# An antibody Fv against a RelE/ParE family toxin

The binder covers a mostly helical surface of a type II toxin-antitoxin system RelE/ParE family toxin from Alphaproteobacteria. Leucines, alanines and a valine make up its hydrophobic part, with acidic side chains and an arginine alongside. All structures here are modeled, and every effect on binding is a prediction, not a measurement.

Target sequence: MAKSRLEWREAARADLLAIVDYISDDNPDAALALLDDVEAKATQLVDNPKMYQAGRVAGTREMLVRKSYIVVYAEDARAVTILRVLHAAQMWPR

Starting Fv: VH: QVQLVESGAEVKKPGSSVKVSCKASGGYLVLLTLSWVRQAPGQGPEWMGGIIPFLGEEKYAPKFQGRVTITADDFAGTVYMELSSLRSEDTAMYYCAKIRYVGGSLTHTVWGKGTTVTVSS VL: QSVLTQPPSVSAAPGQKVTISCSGSSSNIRDNGVSWYQQLPGTAPKLLIYDNSKRPSGIPDRFSGSKSGTSATLGITGLQTGDEADYYCGTRDENQILAIVFGGGTKLTVL

In silico complex, binder last:
Amino acid sequence: MAKSRLEWREAARADLLAIVDYISDDNPDAALALLDDVEAKATQLVDNPKMYQAGRVAGTREMLVRKSYIVVYAEDARAVTILRVLHAAQMWPR
Amino acid sequence: QVQLVESGAEVKKPGSSVKVSCKASGGYLVLLTLSWVRQAPGQGPEWMGGIIPFLGEEKYAPKFQGRVTITADDFAGTVYMELSSLRSEDTAMYYCAKIRYVGGSLTHTVWGKGTTVTVSS
Amino acid sequence: QSVLTQPPSVSAAPGQKVTISCSGSSSNIRDNGVSWYQQLPGTAPKLLIYDNSKRPSGIPDRFSGSKSGTSATLGITGLQTGDEADYYCGTRDENQILAIVFGGGTKLTVL
């Protein structure tokens, strides 16, 4: 059987773009490190989709990335779908 | 900070193609959202399309879908825009520009100086 | 042609104020942040206003922006002859990650 696909919802892609854009203006090395960590952890989800606890929304799970980002995802037999990437409020507005 | 430099001006015949480059310096291309905007003489800017290298995503304005291709070469730090089947109406100044996501908006914060493409027989 | 509608020209005397409108729709101006650009003759556009009303560093507070419904407005007070330029609005279209539209531009004449 083929392994689960990793899929990103449009909203999650927009979330990641906004976060990376915010960080990279001041600290491009930190932005690259965030991208690497997200990719590595999301790849692990393909092999172990139930690795993290059930999320606040029914049918979702939540994966912590770095200290302050939460990746919200859903999984089924075919795919892991990244739904949102959330950040701590204190790290976003100046 | 980030600087954007387009390739030199070009004169092309109708029916041919042009490939314009945009060299980004002062940052990592993979982190940049870039767009191509053109401006015909005496007219306003017209968004052609854009690219987000770290997402592997390109988007094109409906008017240009099928004629424009935007690609990135991360090693060269360069984004390319190729426009095919050129017509005289494609004569314009072509800009690459950096887009920021600020407060839920997409904003062109850094512009190249532009490069002219002239299509004449 | 332009998805966003601007008046083709406006004029006012030095020291006066002027507003430039930008009309769109729910899928662009209402739901997304609006930016404004100044283009002096022979130059690339320059950002004046982002996220409806915010100014980048270096832009004086006599430039202002606002939005109501599907319409956005650029305000310029204390007009100077150096403000004579073309002005464009821009915004994201729909909730797609990357889709952008511009207005057709407004030529400001200071007389």

Numbering runs sequentially along each chain. Binder residues are marked VH or VL, and unmarked residues belong to the target. Each design is built on and compared with the working design, the best so far, which is initially the starting Fv.

## The aspartates and the hydrophobic face

Following VH p.Thr33Val + p.Lys98Arg + p.Arg100Tyr, the target is predicted to be bound less well than by the working design. VH Arg100 forms salt bridges with Asp21 and Asp25, whereas tyrosine offers only hydrogen bonds, to the Asp21 backbone and to Asp25. VH Arg98 gains a salt bridge to Asp25, apparently too little compensation for losing a charge that serves both aspartates. VH position 33 just grazes Leu17 either way.

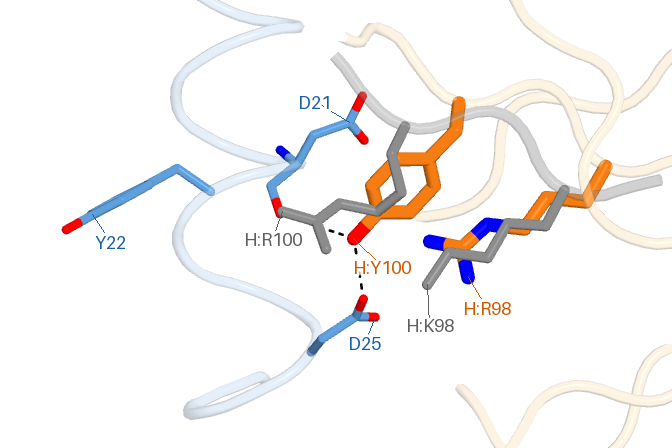
VH p.Arg100Tyr + p.Lys98Arg beside Asp21, Tyr22 and Asp25, with old side chains gray, new ones orange and target residues blue. Throughout, dashed lines are the polar contacts of just the one model drawn; only those that persist from model to model count as bonds in the text.

Predicted affinity after VH p.Glu57Tyr + VL p.Ile97Phe is about unchanged. VH Tyr57 packs against Arg13, giving up the glutamate's salt bridge there but also removing a like charge near Glu10, effects that may cancel. VL Phe97 keeps the isoleucine's contacts except for Leu17. The working design stays as it is.

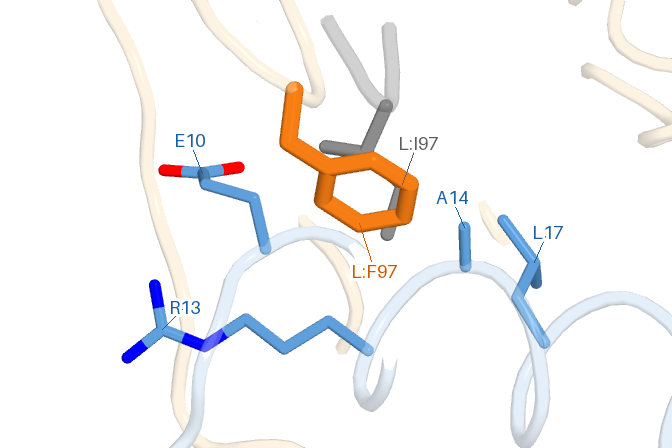
VL p.Ile97Phe with Glu10, Arg13, Ala14 and Leu17.

For the VH p.Val30Lys + p.Phe54Ile variant, the computed verdict is an impaired binder. VH Lys30 reaches Leu35 and forms salt bridges with Asp36 and Glu39, where valine only brushed Leu32. VH Ile54 keeps Leu16, Leu17 and Leu35 but loses Val20. The smaller side chain may fill this hydrophobic patch less well, and the new charge pairs do not rescue the design.

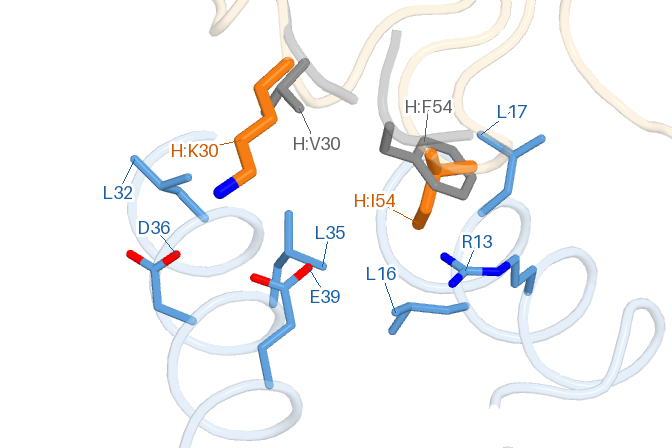
VH p.Phe54Ile + p.Val30Lys near Leu16, Leu17, Leu35, Asp36 and Glu39, with the old binder laid onto the new pose.

In predicted binding, VH p.Leu31Thr + p.Phe54Trp is a large step backward. The model cannot place this variant reliably, so its contacts are unknown. VH Leu31 had rested on Ser24, Pro28, Ala31 and Leu32. A small polar residue there and a bulkier ring at VH 54 could each disturb the hydrophobic fit.

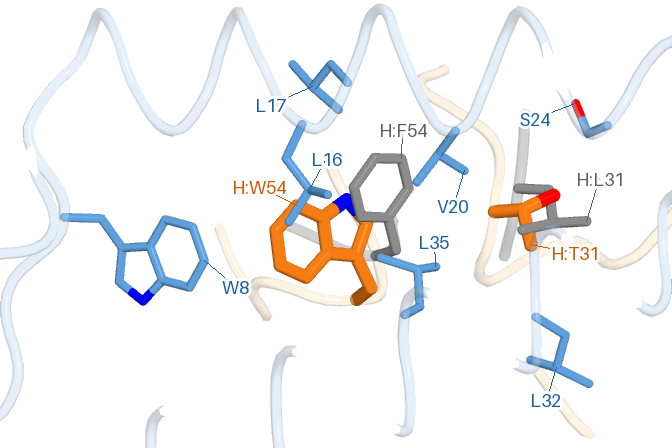
VH p.Leu31Thr + p.Phe54Trp with Leu16, Leu17, Val20, Ser24, Leu32 and Leu35.

## CDR-H3 and CDR-L3 along the helix

With VH p.Arg100Ser + p.Tyr101Leu + VL p.Ile97Tyr, the target is expected to be bound more weakly. VH Ser100 hydrogen bonds to Asp21 but cannot replace the salt bridges. VH Leu101 keeps Leu17 and the backbone hydrogen bond to Asp21, while losing its packing on Ala18 and Asp21. VL Tyr97 retains only Leu17. Contacts thin out at every changed site, so no single swap can be blamed.

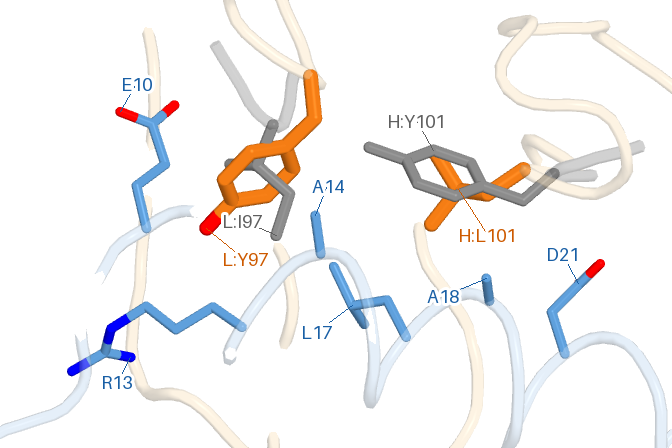
VH p.Tyr101Leu + VL p.Ile97Tyr along Glu10, Arg13, Ala14, Leu17, Ala18 and Asp21.

Modeled affinity after VH p.Arg100Pro + p.Tyr101Phe is reduced. VH Phe101 behaves much like the tyrosine, lying on Ala14, Leu17 and Ala18 and keeping the backbone hydrogen bond. VH Pro100 hardly reaches Asp21, which makes the missing positive charge the likelier cause.

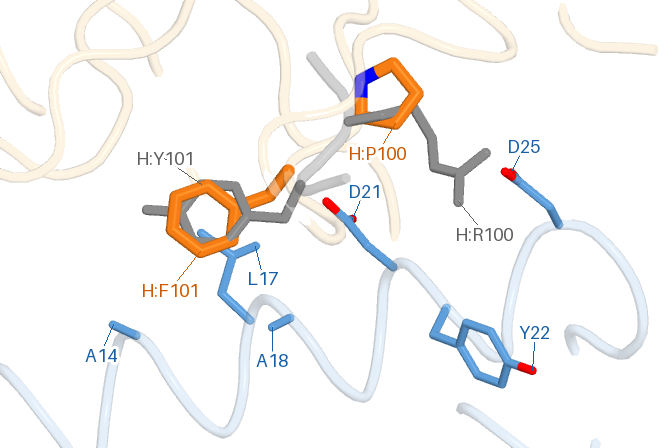
VH p.Tyr101Phe + p.Arg100Pro with Ala14, Leu17, Ala18, Asp21 and Asp25.

The VH p.Thr33Val + VL p.Ile97Leu variant is predicted to be an improved binder, and it becomes the working design. VH Val33 still only skims Leu17, though it replaces a hydroxyl with a methyl beside that hydrophobic residue. VL Leu97 packs against Arg13, Ala14 and Leu17 but loses Glu10 in this model, while VH Glu57 adds packing on Arg13. The contacts do not clearly explain the gain.

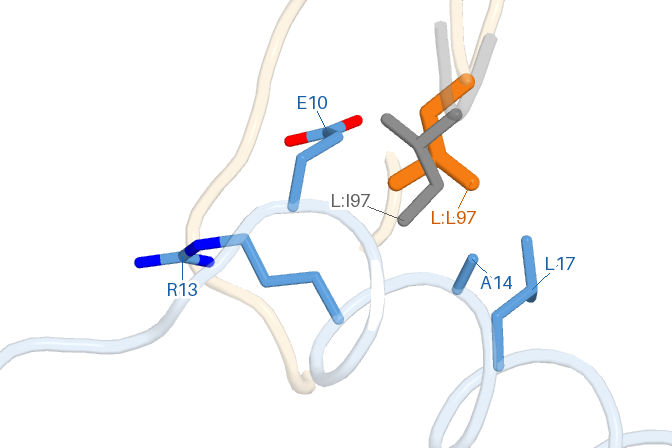
VL p.Ile97Leu with Glu10, Arg13, Ala14 and Leu17.

## CDR-H2 and its neighboring loops

In computed binding, VH p.Ile52Trp + p.Leu55Phe + VL p.Gln96Asn is an improvement, and all three swaps are carried forward. VH Phe55 extends the leucine's contact with Arg13 to Trp8 and Leu16. VH Trp52 covers Arg13 and Leu17, where isoleucine had only a marginal contact with Leu17, and VL Asn96 brushes Glu10. VH Phe54 loses Leu17 and Val20, but VH Leu31 picks up Val20. Broader burial by the new rings plausibly helps, since aromatics suit both leucines and the flat end of an arginine.

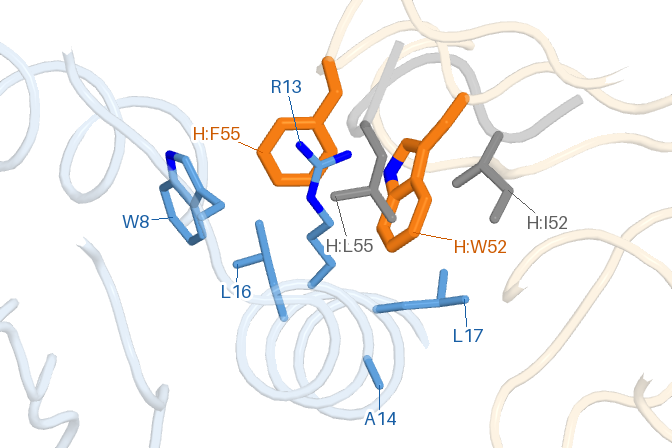
VH p.Leu55Phe + p.Ile52Trp near Trp8, Arg13, Leu16 and Leu17.

Following VH p.Phe54Leu + p.Tyr101Ile, the target is predicted to be held less tightly. VH Phe54 by now spans Leu16, Leu35 and Glu39, but leucine reaches only Leu35, and neighboring VH Phe55 also loses Leu16. VH Ile101 touches Ala14 and Leu17 just as the tyrosine does. The visible loss is therefore in CDR-H2, again suggesting that phenylalanine fits VH 54 best.

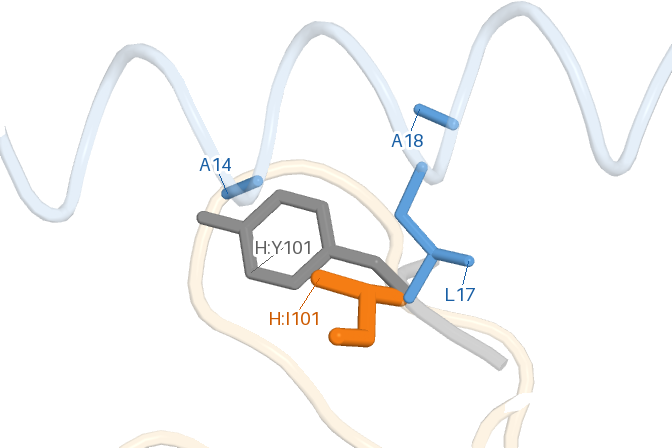
VH p.Tyr101Ile with Ala14, Leu17 and Ala18.

## CDR-H1 and the surrounding contacts

Expected affinity after VH p.Tyr28Thr + VL p.Leu97Met is essentially unchanged, and neither swap is kept. VH Tyr28 packs against Pro28, Asp29 and Leu32 and hydrogen bonds to Asp29, while threonine merely grazes Leu32. VL Met97 lies on Glu10 and Ala14, whereas leucine in the current model holds only Glu10, through packing and a backbone hydrogen bond. Either the tyrosine contributes little or the methionine offsets its loss.

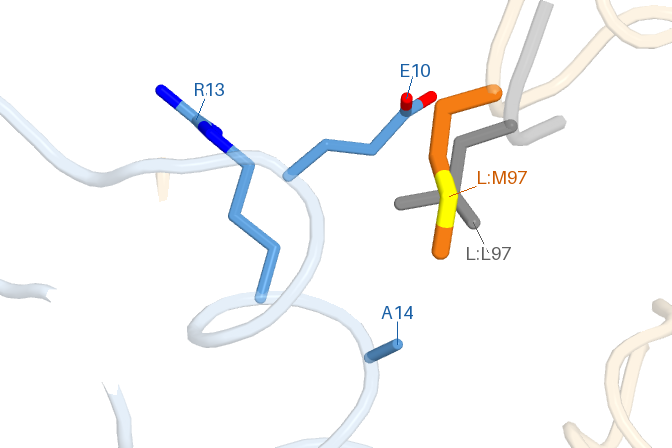
VL p.Leu97Met with Glu10, Arg13 and Ala14.

For VH p.Tyr28Phe + p.Leu106Arg, the modeled verdict is a poorer binder. VH Phe28 keeps the ring packing but lacks the hydrogen bond to Asp29. VH Arg106 forms a salt bridge with Glu10, where leucine had no lasting contact. The threonine variant lost the same hydrogen bond without a net penalty, so the contacts leave this result unexplained.

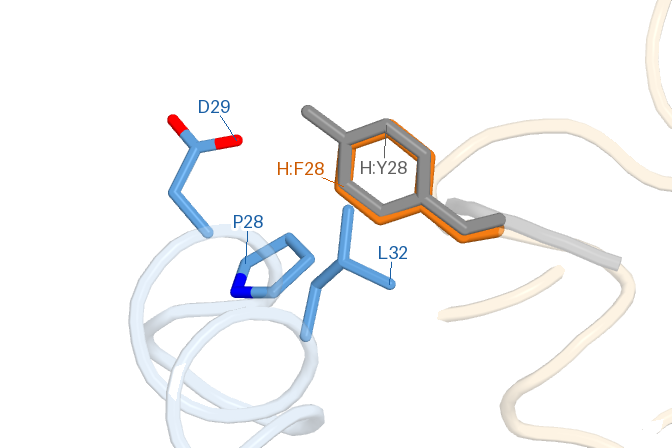
VH p.Tyr28Phe with Pro28, Asp29 and Leu32.

As far as predicted binding goes, VH p.Leu31Phe + p.Phe55Met + VL p.Asn96Pro is a major setback. No trustworthy binding geometry emerges. VH Leu31 had nestled among Val20, Pro28, Ala31, Leu32 and Leu35, where a ring may be too large. Removing the VH Phe55 ring or constraining CDR-L3 with proline could also contribute.

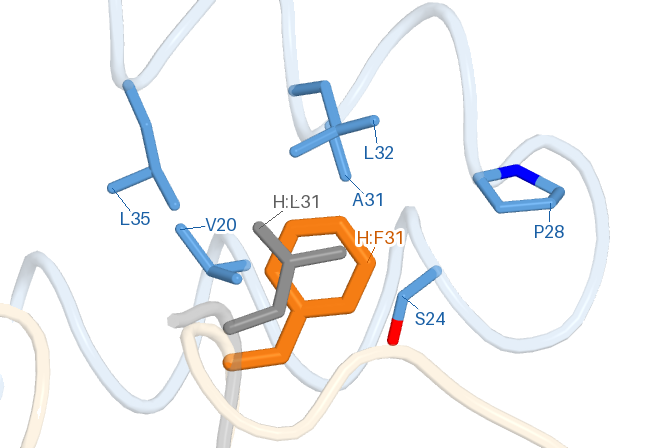
VH p.Leu31Phe among Val20, Ser24, Pro28, Ala31, Leu32 and Leu35.

After VH p.Tyr101Trp + p.Leu106Ile, the target is expected to be bound less well. VH Trp101 leaves Ala14 and Leu17 and barely reaches Ala18, suggesting that the larger ring sits poorly on this part of the helix. VH Ile106, like leucine, makes no lasting contact. Nearby, Glu10 exchanges its salt bridge with VL Arg92 for one with VH Lys59.

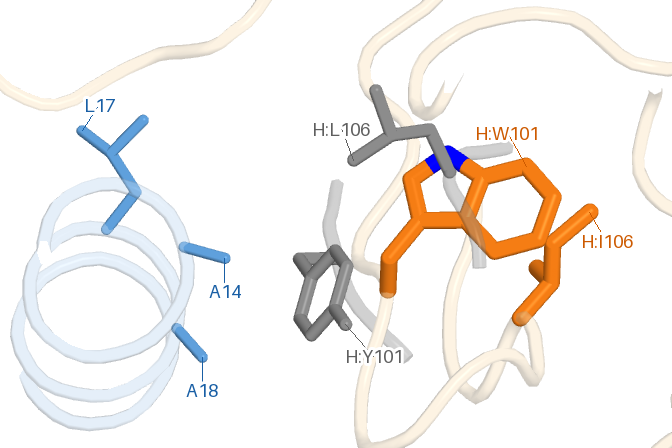
VH p.Tyr101Trp + p.Leu106Ile, shown with Ala14, Leu17 and Ala18.

Computed affinity after VH p.Leu31Ile + p.Trp52Ile is improved, making this the working design. VH Ile31 keeps Val20, Ala31 and Leu32 but releases Pro28 and Leu35. VH Ile52, the original residue, keeps Leu17 without Arg13, and VH Phe55 shifts from Leu16 to Leu17. Contacts shrink, so they do not account for the gain, although a less strained fit might. Tryptophan is evidently dispensable here, which hints that VH Phe55 mattered more in the earlier gain.

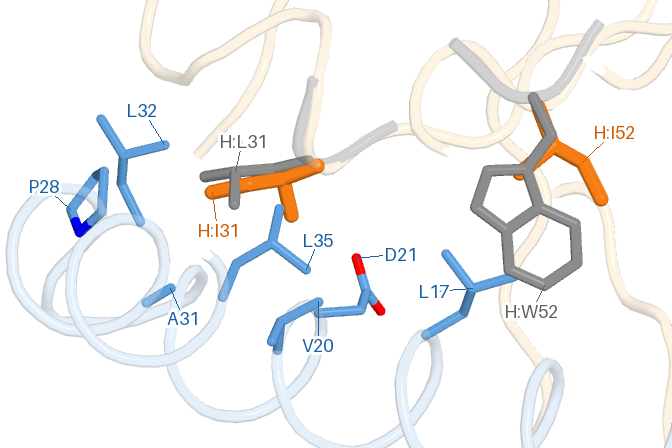
VH p.Leu31Ile + p.Trp52Ile with Leu17, Val20, Pro28, Ala31, Leu32 and Leu35.

The VH p.Gly27Ser + p.Lys98Arg variant is predicted to be an impaired binder. VH Lys98 now pairs with Asp21, whereas arginine turns to Asp25 and hydrogen bonds to Ser24. VH Ser27, like glycine, only skims Pro28. CDR-H1 also shifts: VH Val30 loses Leu35, VH Val33 loses Leu17, and VH Ile31 trades Val20 for Pro28 and Leu35. Either swap could cause this rearrangement, which may be what costs the design.

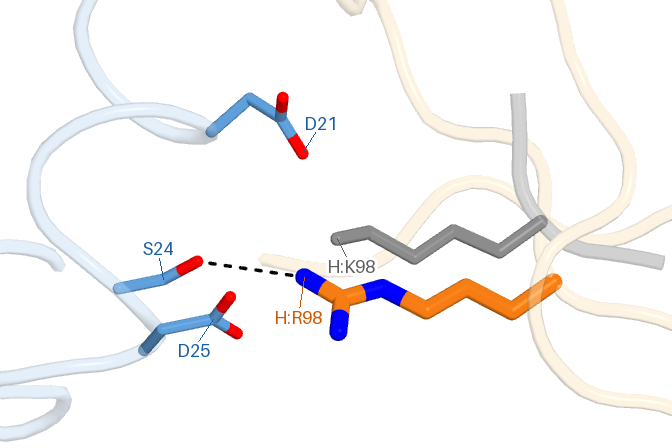
VH p.Lys98Arg with Asp21, Ser24 and Asp25.

In modeled binding, VH p.Ile31Pro + VL p.Asn95Asp is a long step backward. VH Pro31 touches Ser24 and Leu32 but abandons Val20 and Ala31, while VH Tyr28 loses its packing on Asp29 and VH Val30 moves from Leu35 to Leu32. Proline probably fills the site poorly and may reshape the loop. VL Asp95 loses the asparagine's faint contact with Glu10, perhaps through charge repulsion.

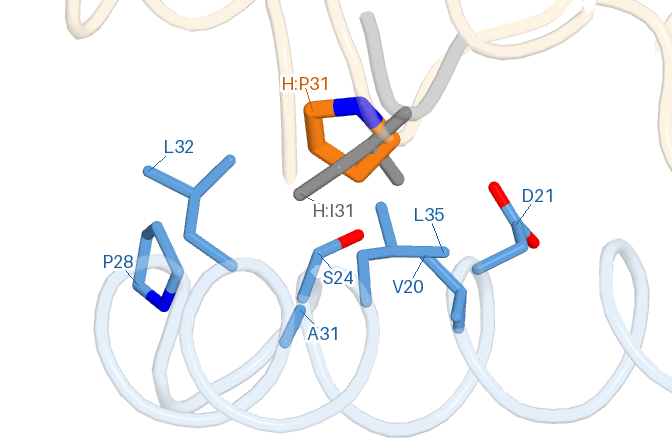
VH p.Ile31Pro with Val20, Ser24, Ala31 and Leu32.

## The assembled interface

The best design overall carries VH p.Leu31Ile + p.Thr33Val + p.Leu55Phe + VL p.Gln96Asn + p.Ile97Leu. It is predicted to bind far better than the starting Fv, and its interface is modeled with confidence.

Final Fv: VH: QVQLVESGAEVKKPGSSVKVSCKASGGYLVILVLSWVRQAPGQGPEWMGGIIPFFGEEKYAPKFQGRVTITADDFAGTVYMELSSLRSEDTAMYYCAKIRYVGGSLTHTVWGKGTTVTVSS VL: QSVLTQPPSVSAAPGQKVTISCSGSSSNIRDNGVSWYQQLPGTAPKLLIYDNSKRPSGIPDRFSGSKSGTSATLGITGLQTGDEADYYCGTRDENNLLAIVFGGGTKLTVL

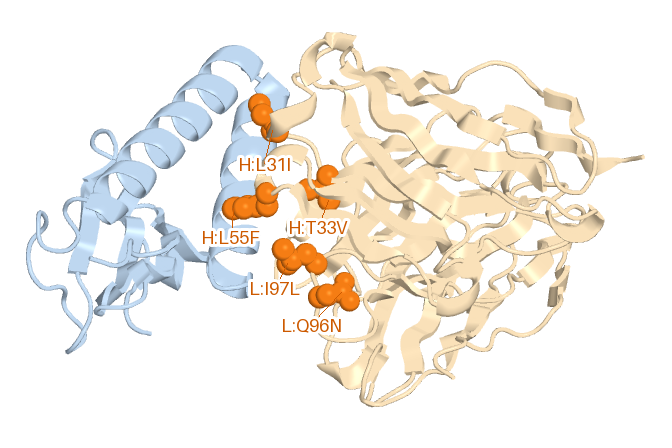
The whole final complex, with the target pale blue, the binder pale orange and side chains that differ from the start as orange spheres.

## What the target wants

Swaps are always tested in groups, so preferences at single positions are inferences. On the hydrophobic face, the predictions favor a medium, branched aliphatic residue at VH 31 against Val20, Ala31 and Leu32. They favor phenylalanine at VH 54, over Leu16, Leu35 and Glu39, and at VH 55, over Trp8, Arg13 and Leu17. VH Val33, Ile52 and Tyr101 surround Leu17, and VL Leu97 lies on Glu10, Arg13 and Ala14.

At the charged sites, the predictions favor VH Arg100 bridging Asp21 and Asp25, with VH Lys98 also on Asp21. VH Glu57 pairs with Arg13 and VL Arg92 with Glu10. VH 28, VH 57 and VL 97 appear to tolerate some change.

The predictions argue against threonine, phenylalanine or proline at VH 31, which appear in the largest losses. They also disfavor resizing VH Phe54, removing the charge at VH 100, arginine at VH 98 and tryptophan at VH 101. Extra salt bridges from VH 30 or VH 106 bring no predicted net gain in the combinations tested.